# Mutating a nanobody against a Lunatimonas DUF4442 protein

The target is a DUF4442 domain-containing protein from Lunatimonas, possibly just one domain of it.

Target sequence: MTTKSKLMNPIQEKFARNMMNPLKFRWFLLTKLPSVLFWGVKVNRLDQSYCELSLPYRWSTKNPFRSIYFAALSGTAELASGILCMLHLTGTGSFSMLVTGFEANFYKKATGTTRFICKDGDKLRAMLNTLKEPGQTATFIMEVVGLNAEGNSIGAFKLTWSFKKKG

The site is mostly helical, comprising target Arg17, Leu23, Lys24, Arg26, Trp27, Leu30, Thr31, Lys32, Met86 and Leu89, with Phe95 and Met97 on strands. The binder is a nanobody, numbered sequentially rather than by an antibody scheme.

Starting nanobody: QVQLQESGGGLVQAGGSLRLSCAASGTTSSIAGMGWYRQAPGKERELVAGITSRGFTLYADSVKSRFTISRDNAKNTVYLQMNSLKPEDTAVYYCAAVGRDKFAPPYWGQGTQVTVSS

Predicted complex (target, then binder):
């Protein structure tokens, strides 16, 4: 049933281990995405198919209405999809990626630690495999759900990623 | 390309100090951060300390208050001051440089041995 690490090559396995290591993830954020570091985002689980991040309610993420600021929610959702993209592209040198669209619907206030889950890793891999010739491009919509501690959806996010096969 | 040269390792008694140096050369303007990793026999390589090009630092919990990472921008050199050394700090210490390109792997030095005897 679970096919996570067995479907990843060694470079991808190392990337996933590094992102799930708290110190190495904080180092990645400090060097690449320092704003997200200040929000306190953590990686709970990452494999070929699945990425789950957590975002706490704290001084750096709060808004004036005692809930999490929408930009922190949105950026964390984007990162959940983006980490899956980076996992599938690590070590390839063959692609570029860029977020080109963002859609969010917010259903409930996020008043505590919120989880962000993207499950589109296998579909992403399948789509990337169709890009065979340099210069080919494609867009791919990745869906992220935000869940509160009770498991209820606080929001749903669609991230449009654009990919270009380079070599 | 970035080349890294470590120095400063050696044998020291527990409670002693060592200062490691890592000089970077090549396309150093592409470096977003530099750090020290260590690897003891039979263990995975672990991040010990890191410093960004703008001077922000972080440390592994096991070395906080005992180790200090610093940089000399003019020399493109990063230092790791290791105080109050313990036998469990014994490892090969590697300097690494992380570029701004999110897909490029880190650059690694050759490693320098640190051995802490009781």
């Amino acid at each position: 049933m679970t096919t996570k690490s067995k479907l990843m090559n060694p470079i991808q396995e190392k990337f996933a281990r590094n992102m799930m290591n708290p110190l190495k993830f904080r180092w990645f954020l400090l060097t690449k995405l320092p704003s997200v570091l200040f929000w306190g985002v953590k990686v709970n689980r990452l494999d070929q198919s699945y990425c789950e991040l957590s975002l706490p309610y704290r001084w750096s993420t709060k808004n004036p209405f005692r809930s999490i600021y929408f930009a922190a929610l949105s950026g964390t959702a984007e990162l959940a999809s983006g980490i899956l993209c980076m996992l599938h592209l690590t070590g390839t040198g063959s692609f570029s990626m860029l977020v080109t669209g963002f859609e969010a619907n917010f259903y409930k206030k996020a008043t505590g630690t919120t989880r962000f889950i993207c499950k589109d890793g296998d579909k992403l891999r399948a789509m990337l495999n169709t890009l065979k010739e340099p210069g080919q491009t494609a867009t791919f919509i990745m869906e992220v759900v935000g869940l509160n501690a009770e498991g209820n959806s606080i929001g749903a996010f669609k991230l449009t990623w654009s990919f270009k096969k380079k070599g | 390309q970035v080349q890294l040269q470590e120095s400063g390792g050696g044998l020291v008694q527990a409670g002693g100090s060592l200062r490691l140096s890592c000089a970077a050369s090549g396309t150093t303007s592409s470096i977003a951060g530099m750090g020290w990793y260590r690897q003891a026999p039979g263990k995975e390589r672990e991040l010990v300390a890191g410093i960004t090009s703008r001077g922000f630092t972080l440390y592994a919990d096991s070395v906080k208050s005992r180790f200090t990472i610093s940089r000399d921008n003019a020399k493109n050199t990063v230092y790791l001051q290791m105080n109050s050394l313990k036998p469990e700090d014994t490892a090969v210490y590697y300097c690494a440089a992380v570029g701004r390109d999110k897909f490029a792997p880190p650059y690694w030095g050759q490693g320098t041995q640190v051995t802490v005897s009781s």

All structures and effects described here are computed predictions of the interface, not measurements. Each design mutates the incumbent, the best nanobody so far, and is compared with it.

## Thr52Ser

What does Thr52Ser do in CDR2?

Predicted affinity is about the same, so the starting design remains the incumbent. Serine rests against target Leu30 as threonine does, suggesting that the extra methyl group matters little. Binder Leu58 loses touch with target Leu23 at no evident cost.

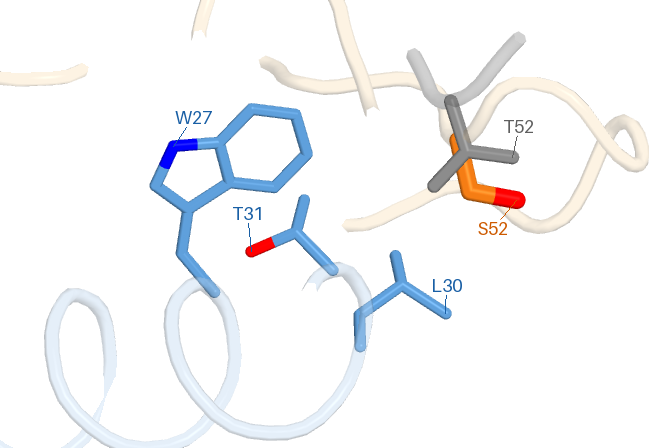
Thr52Ser near target Trp27, Leu30 and Thr31, with the old side chain gray, the new one orange and target residues blue. Only one of the repeated predictions is pictured each time, with dashes for its possible hydrogen bonds; the description keeps to bonds found in a majority of the models.

## Phe103Leu

How does Phe103Leu in CDR3 fare?

Predicted binding is far stronger, and this design becomes the incumbent. Both side chains nestle against target Met86, Leu89 and Met97, while binder Val98 gains contact with target Thr31. With its partners unchanged, the smaller, more flexible leucine probably fits this hydrophobic patch better than a flat ring.

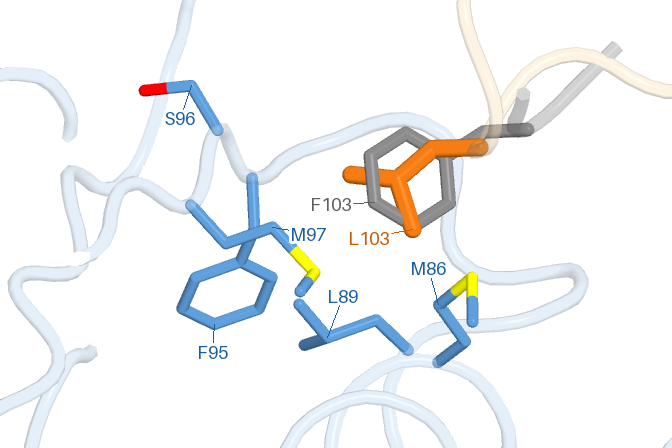
Phe103Leu with target Met86, Leu89, Phe95, Ser96 and Met97.

## Lys102Ile

What follows from Lys102Ile, next door in CDR3?

The design is predicted to bind better and takes over as incumbent. Lysine lies against target Met86 alone, whereas isoleucine also reaches target Lys32 and Met97. A hydrocarbon side chain plausibly suits the methionines and avoids placing a positive charge near the target's lysine.

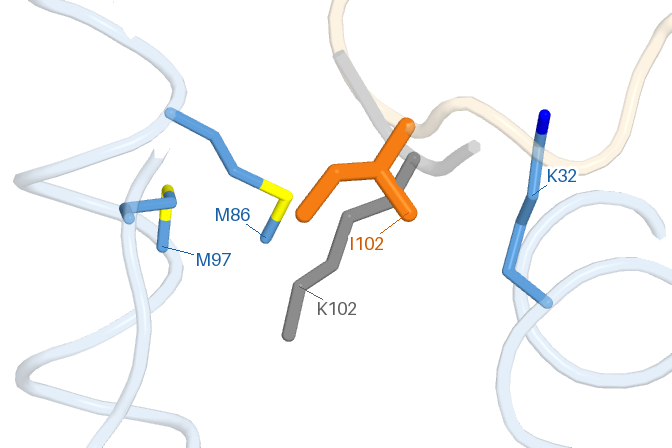
Lys102Ile with target Lys32, Met86 and Met97.

## Ile102Gln

And if the same position takes Ile102Gln?

Predicted affinity is lower, so isoleucine stays. Glutamine only grazes target Lys32, Met86 and Met97, where isoleucine sits snugly. Since glutamine is neutral, this position seems to favor hydrophobic packing beyond the mere absence of charge.

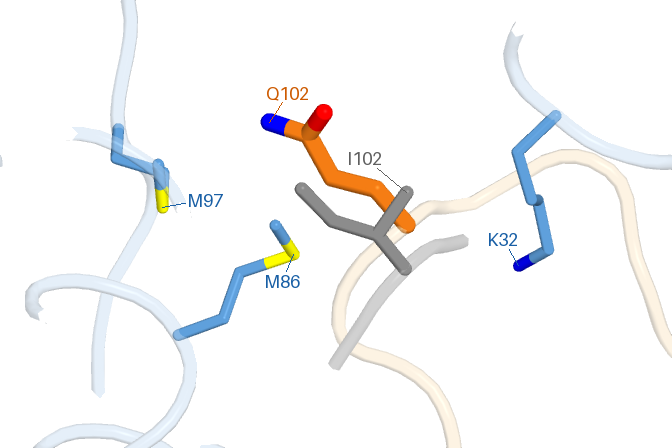
Ile102Gln with target Lys32, Met86 and Met97.

## Met34Trp and Gly50Asn

What happens when Met34Trp in CDR1 joins Gly50Asn in CDR2?

Predicted binding is far weaker, and both mutations are dropped. The original residues lie at the fringe of target Trp27, and the variant cannot be placed reliably on the target. Both replacements add bulk, so crowding is plausible, but the pair does not reveal which is responsible.

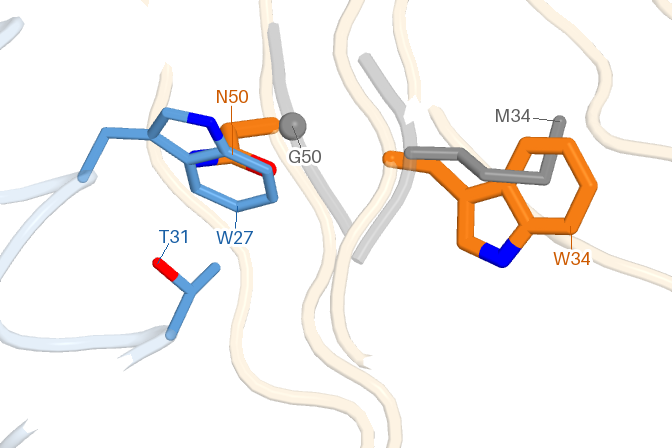
Met34Trp and Gly50Asn, laid onto the earlier design's pose, with target Trp27 and Thr31.

## Leu103Thr

Where does Leu103Thr in CDR3 lead?

This design is predicted to bind far worse, and leucine is retained. Threonine still meets target Leu89 but loses Met86 and Met97. It is probably too short and polar to cover the patch, so smaller helps only up to a point.

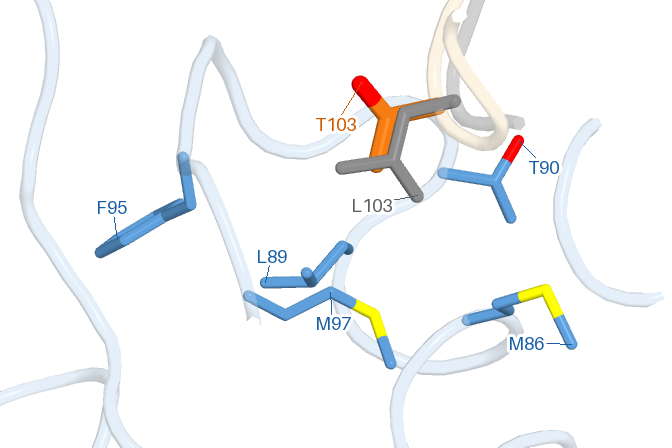
Leu103Thr with target Met86, Leu89, Thr90, Phe95 and Met97.

## Phe56Lys and Asp101Met

How do Phe56Lys in CDR2 and Asp101Met in CDR3 perform together?

Predicted affinity is lower, and the incumbent stands. Lysine keeps phenylalanine's contact with target Leu30, and methionine keeps aspartate's backbone hydrogen bond to target Lys32. However, binder Ile102 trades target Lys32 and Met97 for Phe28. That shift may cost binding, as may the more positive charge facing a basic site, but neither mutation is tested alone.

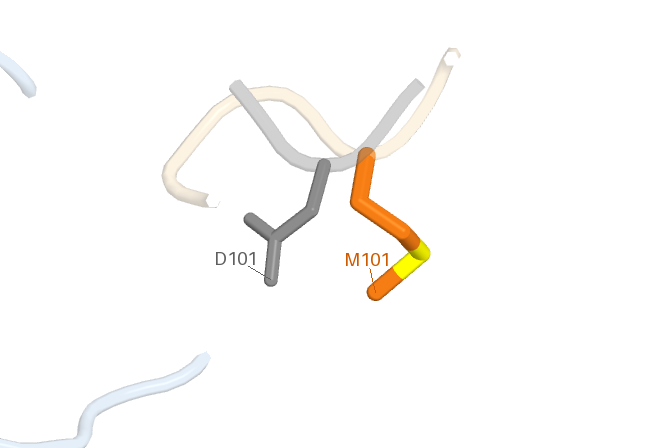
Asp101Met, with no target residue close enough to be drawn.

## Gly99Asn

What is the effect of Gly99Asn in CDR3?

Predicted binding is essentially unchanged, so glycine stays. Either residue forms a backbone hydrogen bond to target Lys32, which needs no particular side chain. Binder Arg100 adds its own backbone bond to that lysine, and binder Val98 switches from target Thr31 to Trp27, without net benefit.

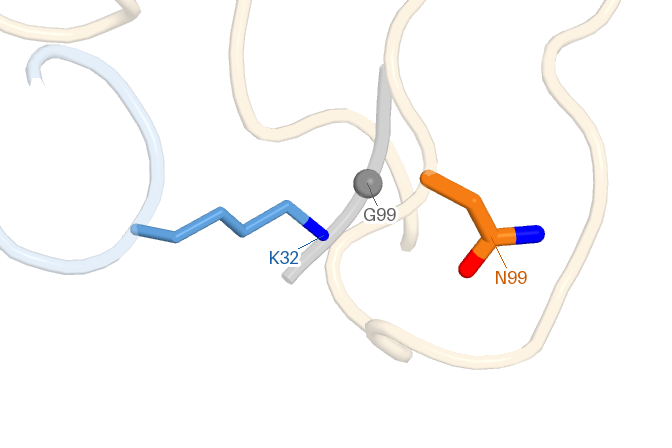
Gly99Asn with target Lys32.

## Val98Ile

How does the CDR3 mutation Val98Ile compare?

It is predicted to bind worse and is discarded. Valine leans on target Thr31, while isoleucine leans on Trp27 instead. The same switch accompanies Gly99Asn harmlessly, so the contacts alone do not explain the loss; the extra carbon may fit awkwardly.

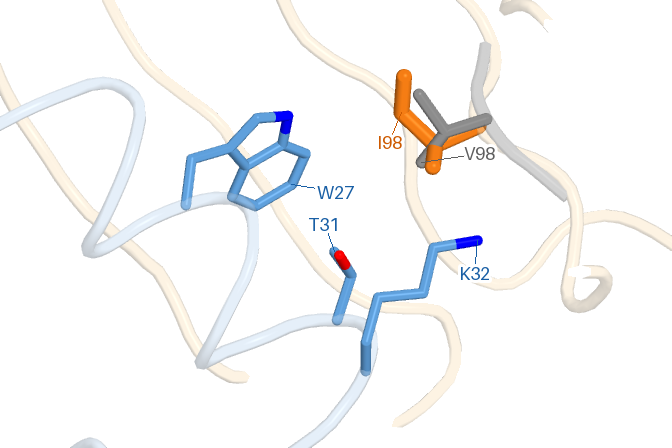
Val98Ile with target Trp27, Thr31 and Lys32.

## Ala32Glu and Met34Ile

What comes of pairing Ala32Glu with Met34Ile in CDR1?

Predicted affinity is higher, making this the new incumbent. Before and after, binder position 32 only brushes target Thr31, and position 34 only brushes target Trp27, so direct contacts do not account for the gain. Glutamate might complement the basic site, or isoleucine might steady the loop, but neither can be credited separately.

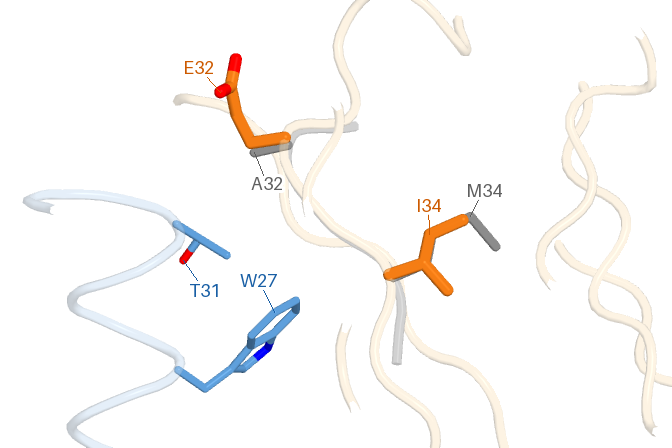
Ala32Glu and Met34Ile with target Trp27 and Thr31.

## Leu58Ile

What does Leu58Ile change in CDR2?

The design is predicted to bind about as well, and leucine remains. Both isomers touch target Leu23 and Arg26, with isoleucine exchanging Leu30 for Trp27. This broad, largely nonpolar surface appears to accept either branching pattern.

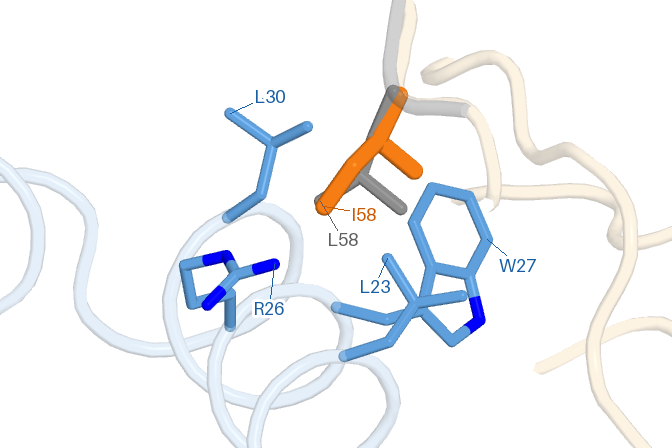
Leu58Ile with target Leu23, Arg26, Trp27 and Leu30.

## Gly35Val

How does the nanobody respond to Gly35Val in CDR1?

Predicted binding is weaker, so glycine is kept. Valine presses against target Trp27, which glycine hardly reaches. Binder Glu32 gains a salt bridge to target Lys32, binder Tyr37 meets target Lys24, and binder Leu58 moves from target Leu30 to Trp27. Meanwhile, binder Glu44 loses its salt bridge to target Arg17, and binder Val98 leaves target Thr31. The added bulk seems to nudge the whole interface into a poorer fit.

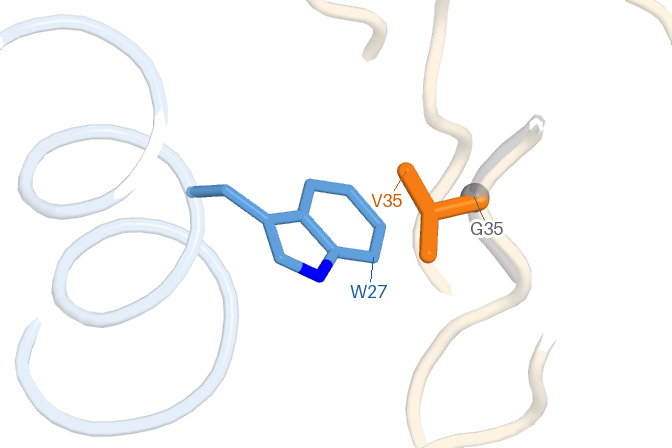
Gly35Val with target Trp27.

## Gly50Ser and Tyr59His

What results from Gly50Ser with Tyr59His, both in CDR2?

Predicted affinity is far lower, and neither is carried forward. Serine makes firmer contact than glycine with target Trp27, and binder Leu58 shifts from target Leu23 to Trp27. Histidine, like tyrosine, only skims target Leu23. Serine may intrude on the tryptophan's space, though the pairing leaves the cause open.

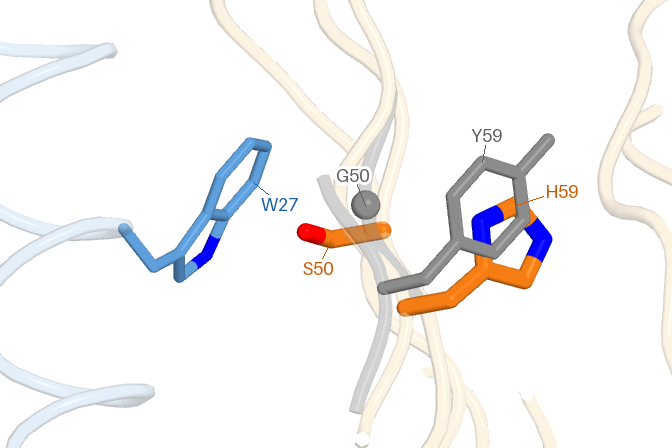
Gly50Ser and Tyr59His with target Trp27.

## Glu32Leu

What does Glu32Leu do in CDR1?

Predicted affinity holds about level, so glutamate stays. Where glutamate just grazes target Thr31, leucine lies against target Lys32, and binder Asp101 regains a backbone hydrogen bond to that lysine. In exchange, binder Val98 loses target Thr31 and binder Leu103 loses target Met97. A negative charge at this position appears dispensable.

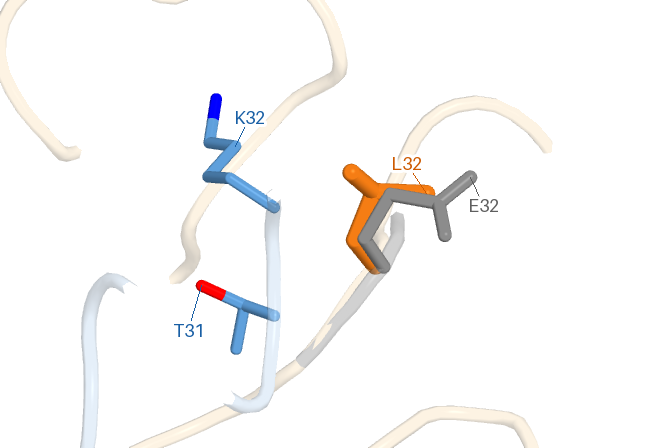
Glu32Leu with target Thr31 and Lys32.

## Gly50Tyr

How does Gly50Tyr fare as a single CDR2 mutation?

The design is predicted to bind far worse and is set aside. Glycine makes only marginal contact with target Trp27, and with tyrosine no dependable binding arrangement emerges. The ring probably occupies room the tryptophan needs, and here no second mutation shares the blame.

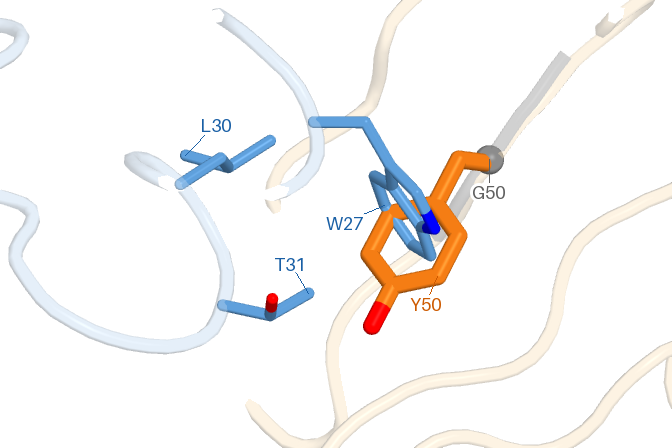
Gly50Tyr, laid onto the earlier design's pose, with target Trp27, Leu30 and Thr31.

## Ile51Pro

What about Ile51Pro, the next residue in CDR2?

Predicted binding is far weaker, and isoleucine stays. It scarcely contacts target Trp27, yet the proline variant yields no trustworthy model of the complex. Proline restricts the backbone and lacks an amide hydrogen, so it may distort the strand supporting CDR2.

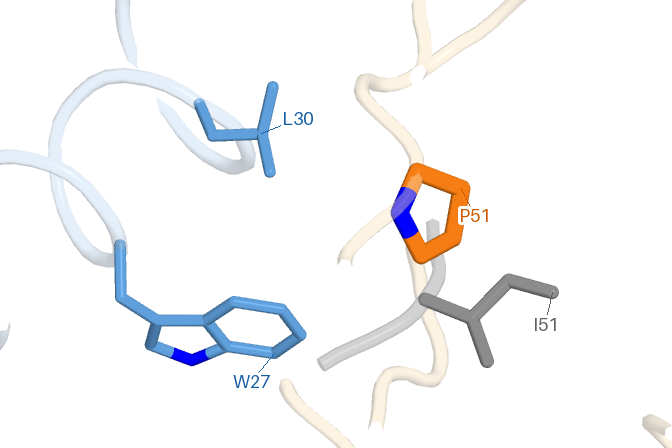
Ile51Pro with target Trp27 and Leu30.

## Gly50Leu

What does Gly50Leu bring to CDR2?

Predicted affinity is far lower, so the incumbent keeps glycine. Leucine might seem a natural partner for the nearby target Trp27, but the variant's placement is uncertain. Together with the tyrosine, asparagine and serine designs, this suggests a shortage of space whatever the side chain's chemistry.

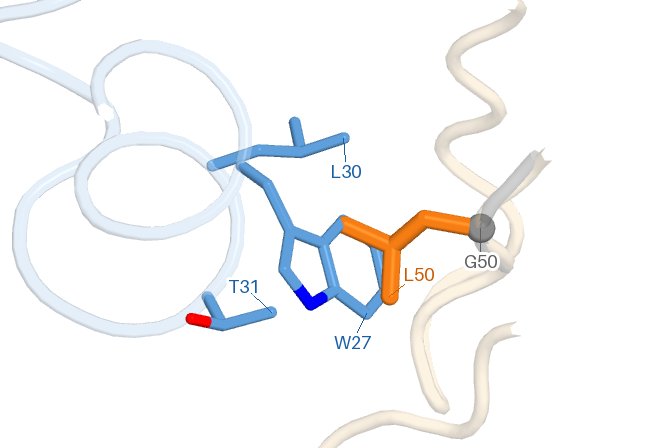
Gly50Leu, laid onto the earlier design's pose, with target Trp27, Leu30 and Thr31.

## Ile34Phe

What is the result of Ile34Phe in CDR1?

Predicted binding is much the same, and isoleucine is retained. Both residues stay at the edge of target Trp27, while binder Arg100 gains a backbone hydrogen bond to target Lys32. Tolerance of a ring here hints that Gly50Asn is the more harmful partner of Met34Trp, although tryptophan is larger still.

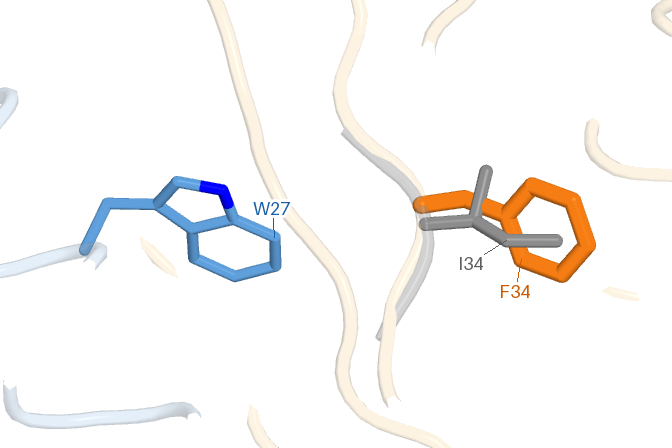
Ile34Phe with target Trp27.

## The best design

The best design carries Ala32Glu, Met34Ile, Lys102Ile and Phe103Leu. It is predicted to bind far better than the starting nanobody, with a confidently modelled interface.

Final nanobody: QVQLQESGGGLVQAGGSLRLSCAASGTTSSIEGIGWYRQAPGKERELVAGITSRGFTLYADSVKSRFTISRDNAKNTVYLQMNSLKPEDTAVYYCAAVGRDILAPPYWGQGTQVTVSS

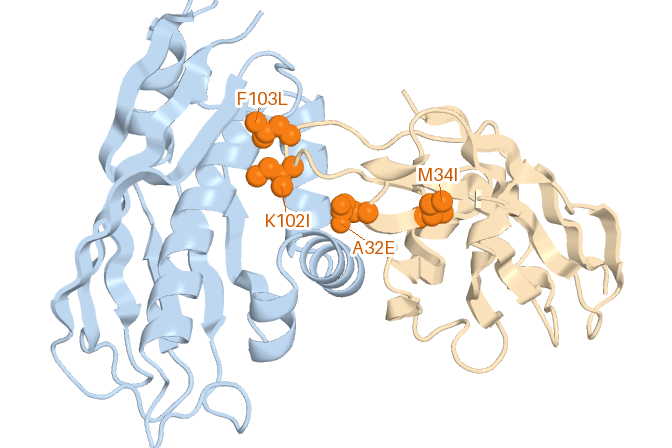
The whole final complex, with the target pale blue, the binder pale orange and side chains that differ from the start as orange spheres.

## What this target wants

The predictions favor medium-sized aliphatic residues in CDR3: Leu103 against target Met86, Leu89 and Met97, and Ile102 against target Lys32, Met86 and Met97. Polar replacements do worse at both positions, as does phenylalanine at 103. Nearby, binder Val98 meets target Thr31 and is preferred to isoleucine, while binder Gly99 bonds to target Lys32 through its backbone.

Binder Leu47, Thr52, Phe56 and Leu58 cover the helical face from target Leu23 to Leu30, with serine tolerated at 52 and isoleucine at 58. The framework adds a salt bridge from Glu44 to target Arg17 and a backbone hydrogen bond from Arg45 to target Lys24. In CDR1, Glu32 with Ile34 is favored over the starting pair, though leucine at 32 or phenylalanine at 34 serves about as well.

The predictions also favor leaving room around target Trp27. That means keeping glycine at binder position 35 and especially at 50, and avoiding proline at 51.